Researcher: The target is a DUF1573 domain-containing protein from Bacteroidota: MKKILFFLLAVTFGFVAQAQNKAEIKFVTEEIDYGTIKQGADGLRVFEFKNTGKAPLVISGAASSCGCTVPSYPKDPIAPGATGKIEVKYDTQRVGAIAKTILVTSNATDTPSIALRIKGKVEANN

The starting antibody Fv, numbered sequentially along each chain, is: VH: QVQLVQSGAEVKKPGASVKVSCKASGYTFTDYLIHWVRQAPGQGLEWVGWIKPKDGVTFYAQKFRGRVTMTRDTSISTAYMELSRLRSDDTAVYYCARALRIGYYGTVLYWGRGTLVTVSS VL: QAVLTQPPSVSGAPGQRVTISCTGSSSEIADDSDMHWYQQLPGTAPKLLIYGNNKRPSGVPDRFSGSKSGTSASLAITGLQAEDEADYYCQSYEENVNRMVFGGGTQLTVL

The predicted pose of the binder on its target:
């Protein structure tokens, strides 16, 4: 009787404890404006974020709809309270408007998917 | 060799559900998004949605929201599309297709052969 | 809802050049949007023919080419062959609503 009851309590406490530890992600900004830049200018921009949760944050991917926009993300878990970076490289050889979305996915409970945006304009070289 | 092997043809009545499978091989299943695209007989291509196999994140075309569920089983490298409350105008070939490259949802490179779903009374 | 418009059919003689147009609203085919093209032979799945406006996947011959200027995209086929008889679809990705958009398709007949 008592041994079975203690076993059941240990199982239920284990499940509740795991369910309460959450990773959360907060970006400094979710949009970066390149402004007006010249063709061939530096296309690298950085979206900084913090794990504002109590569990390790794991980024599962960063994706775009355009080959002109190449995202990268940290592969290792980000500890609670620690910071990280999503790097985005835009192909600045492409003259014209910049208006692209980077989809970031993670184990963050409240925001498992976040859209980051880049905007601006590339002007042709004379 | 990248392959996407889909489940066989299905015949359903209006109001039923269908679940189509797509088994991937020849690449790391969790690295690439899977799109689902359908084609009614004699008609064009229509996007249904995509799933990210690594974490199960989905985006569905607005037309199918509330009726479509995309899932995957990473242990057997298989993606699934389930469509509920079937109507006669859901009769189509349903394709799965793998994204062109990692971290990319803009277009697809490899296609399954398609699964014919026929909805008739 | 976004629409990509293609002519319903085009034709050409063997050895000739044909073009297939694809036109959409500015939200589907803006200056920084990519246009992709698929070939669908009768009774088969689509095959990626052109991606990123003008790039060919491995195995696609250079007689297939793509271009994009403003809100219009074009697929060109030179040295037309009988096996090119197929349906051709343009495709873009609509960023603001996060969805893939196909054109209505163009049936190419080789005379």
């Amino acid at each position: 009787m008592k041994k079975i009851l203690f076993f059941l309590l240990a199982v239920t406490f284990g499940f509740v404890a795991q369910a309460q530890n959450k990773a959360e992600i907060k970006f400094v900004t979710e949009e970066i404006d390149y402004g007006t830049i010249k063709q061939g200018a530096d296309g690298l921009r950085v979206f900084e974020f913090k794990n504002t949760g109590k569990a390790p944050l794991v980024i599962s991917g960063a994706a775009s709809s355009c080959g002109c926009t190449v995202p990268s993300y940290p592969k290792d878990p980000i500890a609670p309270g620690a910071t990280g970076k999503i790097e985005v490289k835009y192909d600045t050889q492409r003259v014209g408007a910049i208006a692209k979305t980077i989809l970031v996915t993670s184990n963050a409970t409240d925001t498992p998917s976040i859209a980051l945006r880049i905007k601006g304009k590339v002007e042709a070289n004379n | 060799q990248v392959q996407l092997v889909q489940s066989g043809a299905e015949v359903k009545k209006p109001g039923a559900s269908v679940k189509v499978s797509c088994k991937a091989s020849g690449y790391t299943f969790t690295d690439y998004l899977i799109h689902w695209v359908r084609q009614a007989p004699g008609q064009g291509l229509e996007w249904v949605g995509w799933i990210k196999p690594k974490d199960g994140v989905t985006f569905y075309a607005q037309k199918f929201r509330g009726r479509v569920t995309m899932t995957r089983d990473t242990s057997i490298s298989t993606a699934y599309m389930e469509l509920s409350r079937l109507r006669s105008d859901d009769t189509a070939v349903y394709y799965c297709a793998r994204a062109l490259r990692i971290g990319y949802y803009g277009t697809v490179l490899y296609w399954g052969r398609g699964t014919l779903v026929t909805v008739s009374s | 809802q976004a629409v990509l418009t293609q002519p319903p059919s085009v034709s050409g003689a063997p050895g000739q050049r044909v073009t297939i147009s694809c036109t959409g609203s500015s939200s589907e085919i803006a200056d920084d949007s990519d246009m992709h093209w698929y070939q669908q032979l009768p009774g088969t799945a689509p095959k990626l023919l052109i991606y990123g406006n003008n790039k060919r996947p491995s195995g696609v011959p250079d007689r297939f080419s793509g271009s994009k200027s403003g809100t219009s995209a074009s697929l060109a086929i030179t040295g037309l062959q009988a096996e090119d008889e197929a349906d051709y679809y343009c495709q873009s990705y609509e960023e603001n609503v996060n969805r893939m958009v196909f054109g209505g398709g163009t049936q190419l007949t080789v005379l």

Modeller: Every structure and outcome here comes from computational prediction, not measurement.

Researcher: The first step is heavy-chain Tyr105→Met. The tyrosine rests against target Ala63, Ser64 and Ser65, and its backbone hydrogen-bonds to that of Ser64. Does the variant hold the target more tightly?

Modeller: In the prediction, yes, and it becomes the current lead. Methionine keeps those contacts and also reaches target Leu103, while nearby contacts shift. A flexible, nonpolar side chain probably suits the patch formed by Ala63 and Leu103.

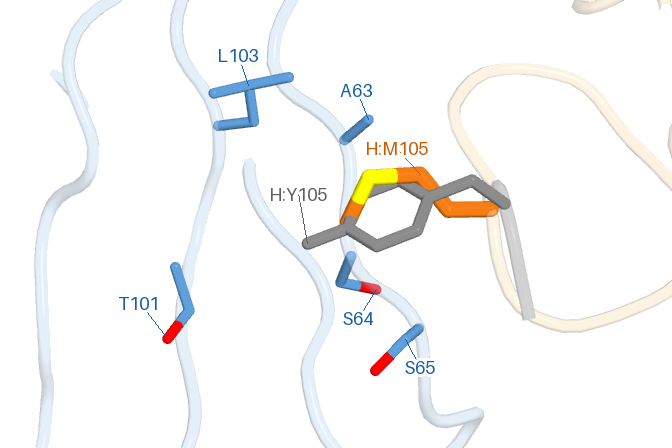
Heavy-chain Tyr105→Met, with the old side chain gray, the new one orange, and target residues including Ala63, Ser64 and Leu103 blue. In every panel, a dashed line is a polar contact in that particular model; the description keeps to bonds found in a majority of the models.

Researcher: Heavy-chain Lys52 touches target Ser60 and Thr105, hydrogen-bonding to the Ser60 backbone. True or false: Lys52→Arg would outperform the current lead.

Modeller: False, it is predicted to underperform. Arginine hydrogen-bonds to both residues but no longer packs against them, and heavy-chain Tyr104 loses its bond to the target Ser65 backbone. The bulkier charged tip may fit less well.

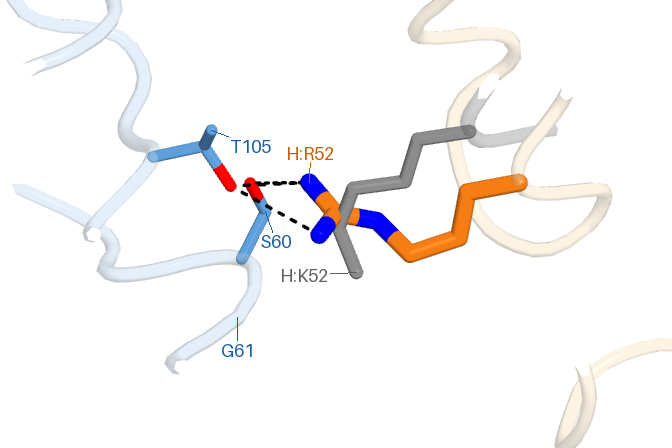
Heavy-chain Lys52→Arg beside target Ser60, Gly61 and Thr105.

Researcher: Light-chain Asp34 forms a salt bridge with target Arg94, touches Cys66 and bonds to the Gly67 backbone. Does Asp34→Lys retain, exceed or fall short of the current lead's binding?

Modeller: Its predicted binding falls far short. The complex cannot be placed reliably, so the new contacts are unknown. Putting a positive charge beside Arg94 plausibly turns attraction into repulsion.

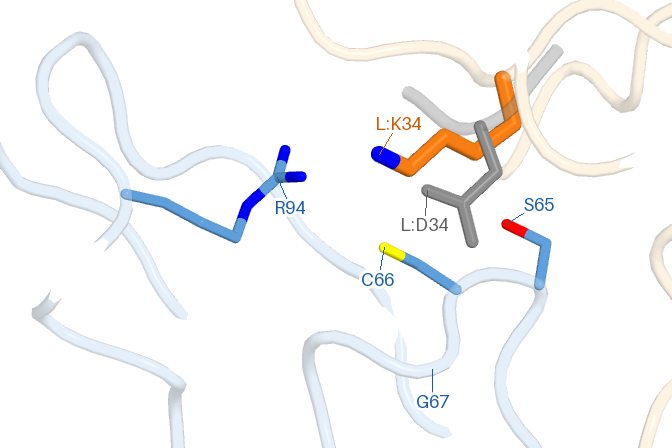
Light-chain Asp34→Lys with target Cys66, Gly67 and Arg94.

Researcher: This step pairs heavy-chain Tyr104→His with light-chain Tyr93→Asn. Both tyrosines lie against target Ser65, and Tyr104 also bonds to its backbone and touches Cys66. Is the grip tighter?

Modeller: Seemingly not; the modelled grip loosens sharply, and no dependable binding arrangement emerges. Smaller, more polar residues may cover this target loop poorly, though neither substitution can be blamed alone.

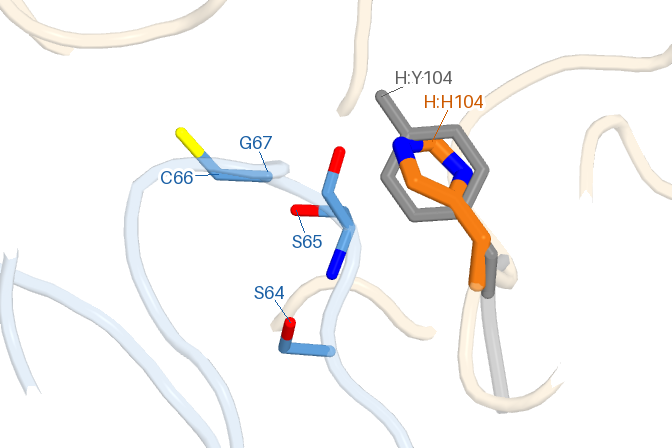
Heavy-chain Tyr104→His with target Ser64 through Gly67.

Researcher: Light-chain Met35 has no consistent contact with the target. Would Met35→Phe outperform the current lead?

Modeller: It is predicted to, and it is carried forward. Phenylalanine makes no lasting contact either, while light-chain Asp34 and Glu95 stop packing against target Cys66 and Ser65, respectively. The contacts do not explain the gain; perhaps the ring steadies the antibody's own loops.

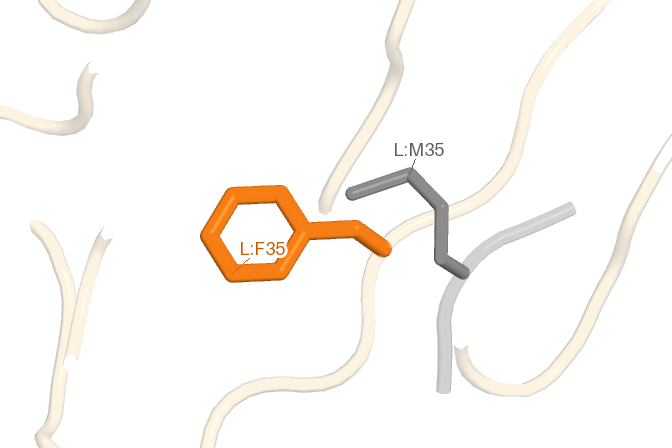
Light-chain Met35→Phe, with no target residue near enough to draw.

Researcher: Next come light-chain Asp31→Val and Glu95→Gln. Asp31 grazes target Ala97. Glu95 packs and forms a salt bridge with target Lys100, and bonds to Ser65 and the Thr101 backbone. Does the pair match, exceed or fall short of the current lead?

Modeller: It falls short in the prediction. Val31 has no stable contact. Gln95 touches target Lys100 and Thr101 and bonds to the Ala99 and Thr101 backbones, but the salt bridge and Ser65 bond disappear. Light-chain Asp32 also loses contacts. Removing negative charge near a basic patch may be the cost, through either substitution.

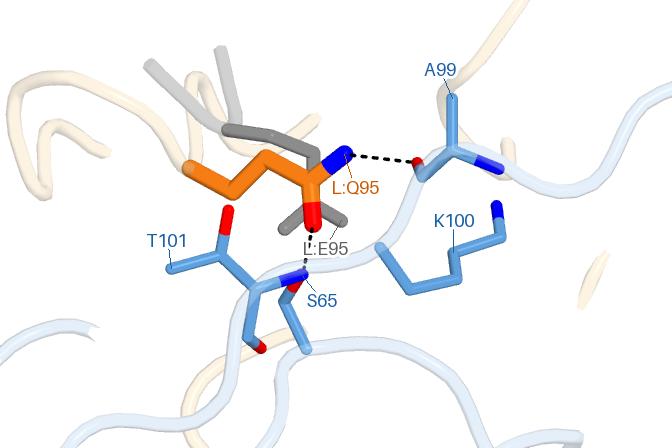
Light-chain Glu95→Gln among target Ser65, Ala99, Lys100 and Thr101.

Researcher: What about heavy-chain Lys52→Gln with light-chain Asn98→Leu? In the current lead, the lysine only brushes target Ser60, Gly61 and Thr105, and the asparagine skims Leu103. Does this variant hold on more tightly?

Modeller: As modelled, yes, and both join the current lead. Gln52 hydrogen-bonds to target Ser60 and Thr105, and Leu98 settles against Thr101. Heavy-chain Asp55 gives up its bond to target Thr105, and heavy-chain Phe59 leaves target Leu103. A neutral amide, the leucine's packing or both may help. Arginine at heavy-chain 52 bonds to the same partners yet fares worse, so those bonds alone seem insufficient.

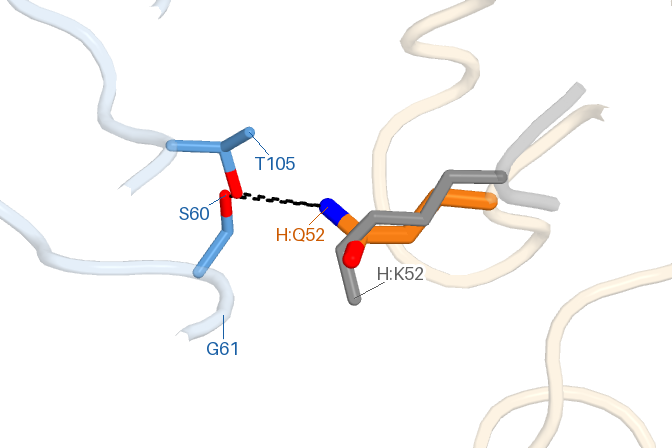
Heavy-chain Lys52→Gln beside target Ser60, Gly61 and Thr105.

Researcher: Take light-chain Asn53→His and Tyr93→His. Asn53 has no regular target contact, and Tyr93 leans on target Ser65. True or false: the pair would beat the current lead.

Modeller: False, it is expected to bind less well. His53 just reaches target Arg94, and His93 still meets Ser65. These contacts offer no clear reason, although both steps replacing Tyr93 lose ground.

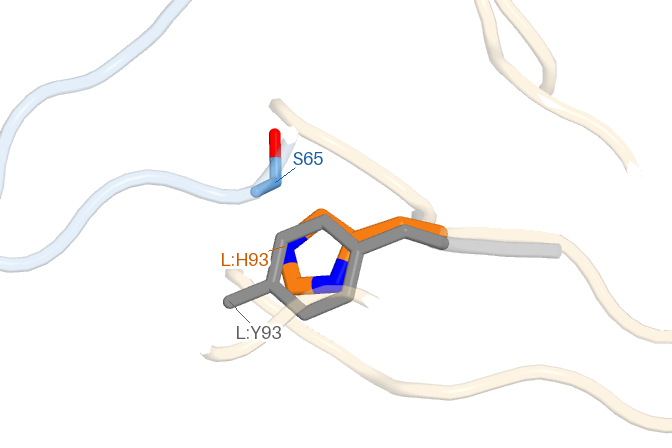
Light-chain Tyr93→His next to target Ser65.

Researcher: Now heavy-chain Lys54→Leu comes with light-chain Glu95→Thr. Lys54 grazes target Ser60 and Tyr73, while Glu95 touches Lys100 and bonds to Ser65 and the Thr101 backbone. Is binding retained, improved or reduced?

Modeller: It is predicted to be greatly reduced. Leu54 packs against target Ser60, which loses its bond to heavy-chain Gln52. Thr95 still contacts target Lys100 and Thr101, but no longer bonds to Ser65. Threonine may lack the reach and charge needed here, though the leucine could contribute too.

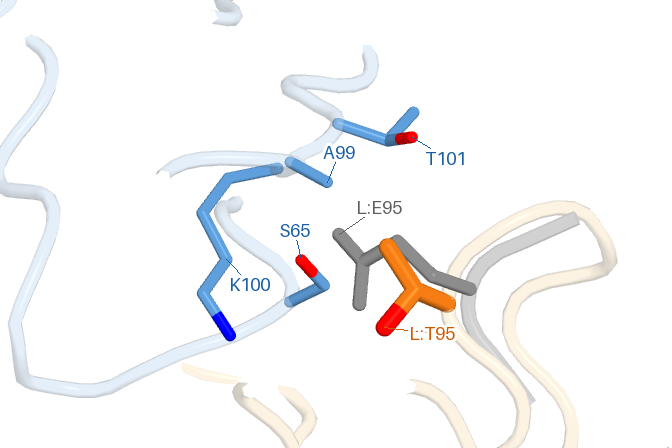
Light-chain Glu95→Thr among target Ser65, Ala99, Lys100 and Thr101.

Researcher: Light-chain Asn96 makes glancing contact with target Arg117. Does Asn96→Ile tighten the grip?

Modeller: Seemingly not; the computed grip stays similar, and the current lead stands. Isoleucine touches Arg117 just as lightly, suggesting that this position contributes little.

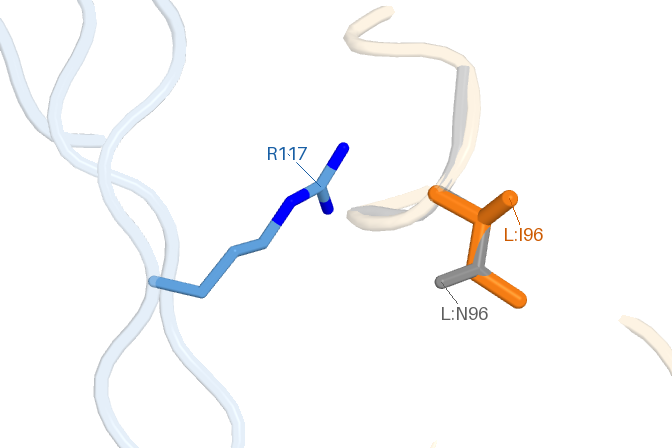
Light-chain Asn96→Ile near target Arg117.

Researcher: Heavy-chain Gly106 only skims target Ser64 and Ser65. Would Gly106→His outperform the current lead?

Modeller: No, it is predicted to underperform. Histidine bonds to the backbones of target Ser64 and Gly67 and presses on Ser65 and Cys66, but heavy-chain Tyr104 loses its packing against Cys66. The added ring may crowd out a useful neighbour.

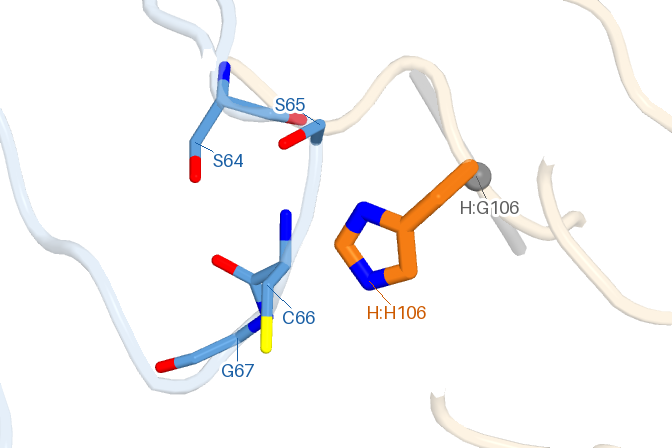
Heavy-chain Gly106→His along target Ser64 through Gly67.

Researcher: Heavy-chain Met105 sits against target Ala63, Ser64 and Leu103, and pairs backbones with Ser64. Does Met105→Glu retain, exceed or fall short of the current lead's binding?

Modeller: Modelled binding falls far short. Glutamate keeps the Ala63 and Ser64 contacts, including the backbone bond, but loses Leu103. A carboxylate probably pays heavily for shedding water on this largely nonpolar patch.

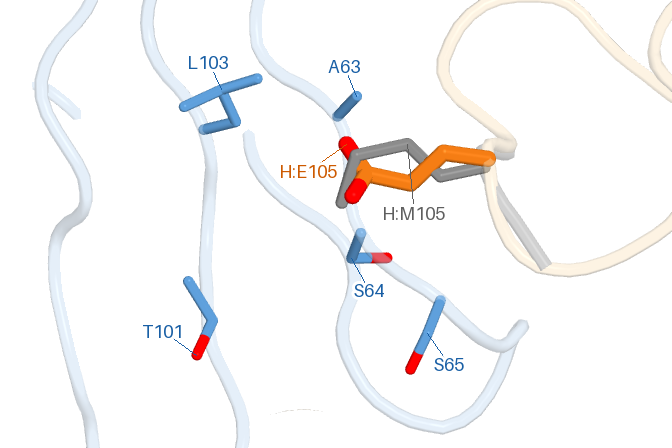
Heavy-chain Met105→Glu with target Ala63, Ser64 and Leu103.

Researcher: Heavy-chain Gly103 also shares a backbone hydrogen bond with target Ser64. Does Gly103→Asn hold on more tightly?

Modeller: The predicted hold is about the same, so glycine stays. Asparagine preserves the bond and adds contact with target Ala62, while heavy-chain Tyr104 trades packing on target Gly67 for Ser65. The backbone seems to matter more here than the side chain.

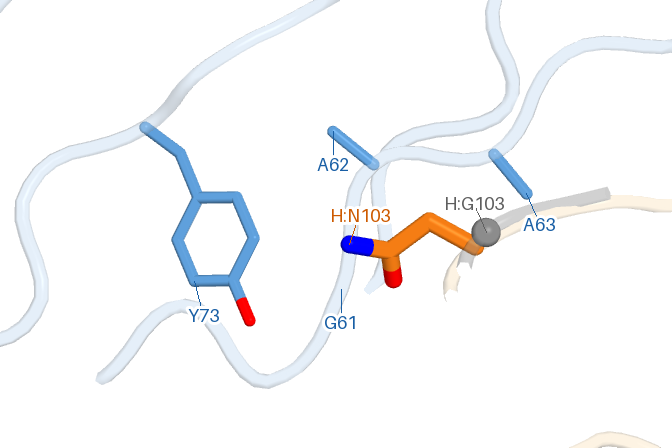
Heavy-chain Gly103→Asn near target Gly61, Ala62, Ala63 and Tyr73.

Researcher: Consider heavy-chain Met105→Phe with light-chain Asp32→Leu. Met105 covers target Ala63, Ser64 and Leu103. Asp32 lies along target Ala97 to Ala99, hydrogen-bonds with Arg94, Ala99 and Lys100, and forms a salt bridge with Lys100. True or false: this would beat the current lead.

Modeller: False, weaker binding is predicted. Phe105 keeps target Ala63 and Ser64 and exchanges Leu103 for Ser65 and Thr101, while Leu32 has no persistent contact. Losing the aspartate's network is a plausible cause, but other contacts shift too, and the substitutions cannot be separated.

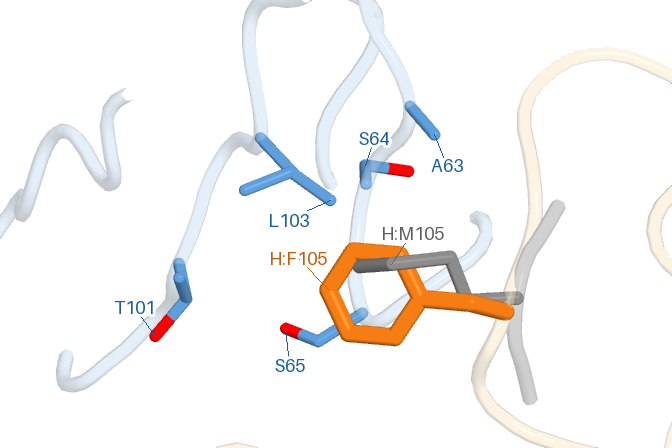
Heavy-chain Met105→Phe with target Ala63, Ser64, Ser65, Thr101 and Leu103.

Researcher: Heavy-chain Asp55 touches and hydrogen-bonds to target Ser60, and heavy-chain Gly106 brushes target Ser64 and Ser65. Does Asp55→Tyr with Gly106→Ser match, exceed or fall short of the current lead?

Modeller: It is computed to fall short. Tyr55 rests on target Val58 and Ser60 without the hydrogen bond, and Ser106 touches Ser65 and bonds to its backbone. Heavy-chain Gln52 loses its bonds to target Ser60 and Thr105, and heavy-chain Tyr104 again leaves target Cys66. Extra bulk at either site may displace neighbours.

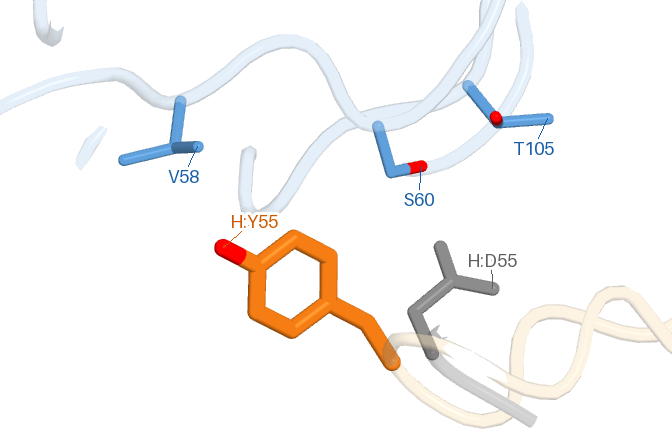
Heavy-chain Asp55→Tyr beside target Val58, Ser60 and Thr105.

Researcher: Which design ranks best overall?

Modeller: The one with heavy-chain Lys52→Gln and Tyr105→Met and light-chain Met35→Phe and Asn98→Leu, predicted to bind far better than the start, with a confidently modelled interface: VH: QVQLVQSGAEVKKPGASVKVSCKASGYTFTDYLIHWVRQAPGQGLEWVGWIQPKDGVTFYAQKFRGRVTMTRDTSISTAYMELSRLRSDDTAVYYCARALRIGYMGTVLYWGRGTLVTVSS VL: QAVLTQPPSVSGAPGQRVTISCTGSSSEIADDSDFHWYQQLPGTAPKLLIYGNNKRPSGVPDRFSGSKSGTSASLAITGLQAEDEADYYCQSYEENVLRMVFGGGTQLTVL

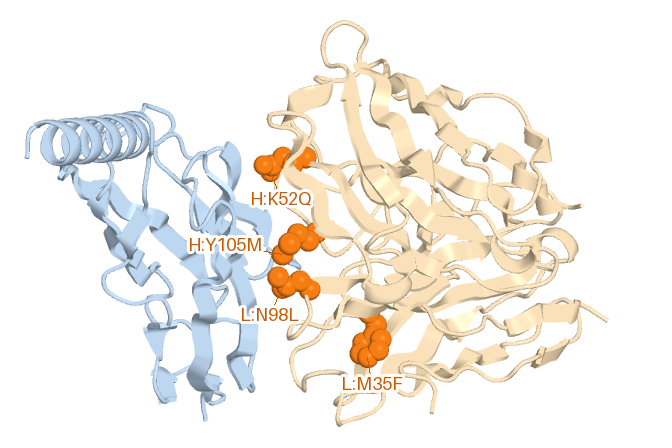
The whole final complex, with the target pale blue, the binder pale orange and side chains that differ from the start as orange spheres.

Researcher: What does this target want from a binder?

Modeller: The predictions favor backbone bonds from heavy-chain 103 and 105 to target Ser64, with a flexible, nonpolar side chain at 105 reaching target Leu103. Around target Ser65 to Gly67, they favor glycine at heavy-chain 106 and tyrosines at heavy-chain 104 and light-chain 93. Facing target Arg94 and Lys100, they favor acids at light-chain 32, 34 and 95. Heavy-chain Gln52 and Asp55 supply polar partners for target Ser60, light-chain Leu98 covers target Thr101, and light-chain Phe35 seems to help indirectly. Of these side-chain preferences, only those at heavy-chain 105 and 106 and light-chain 34 and 35 rest on isolated substitutions.

The predictions disfavor a positive charge at light-chain 34, a negative one at heavy-chain 105, arginine at heavy-chain 52, and bulk that gains contacts at a neighbour's expense.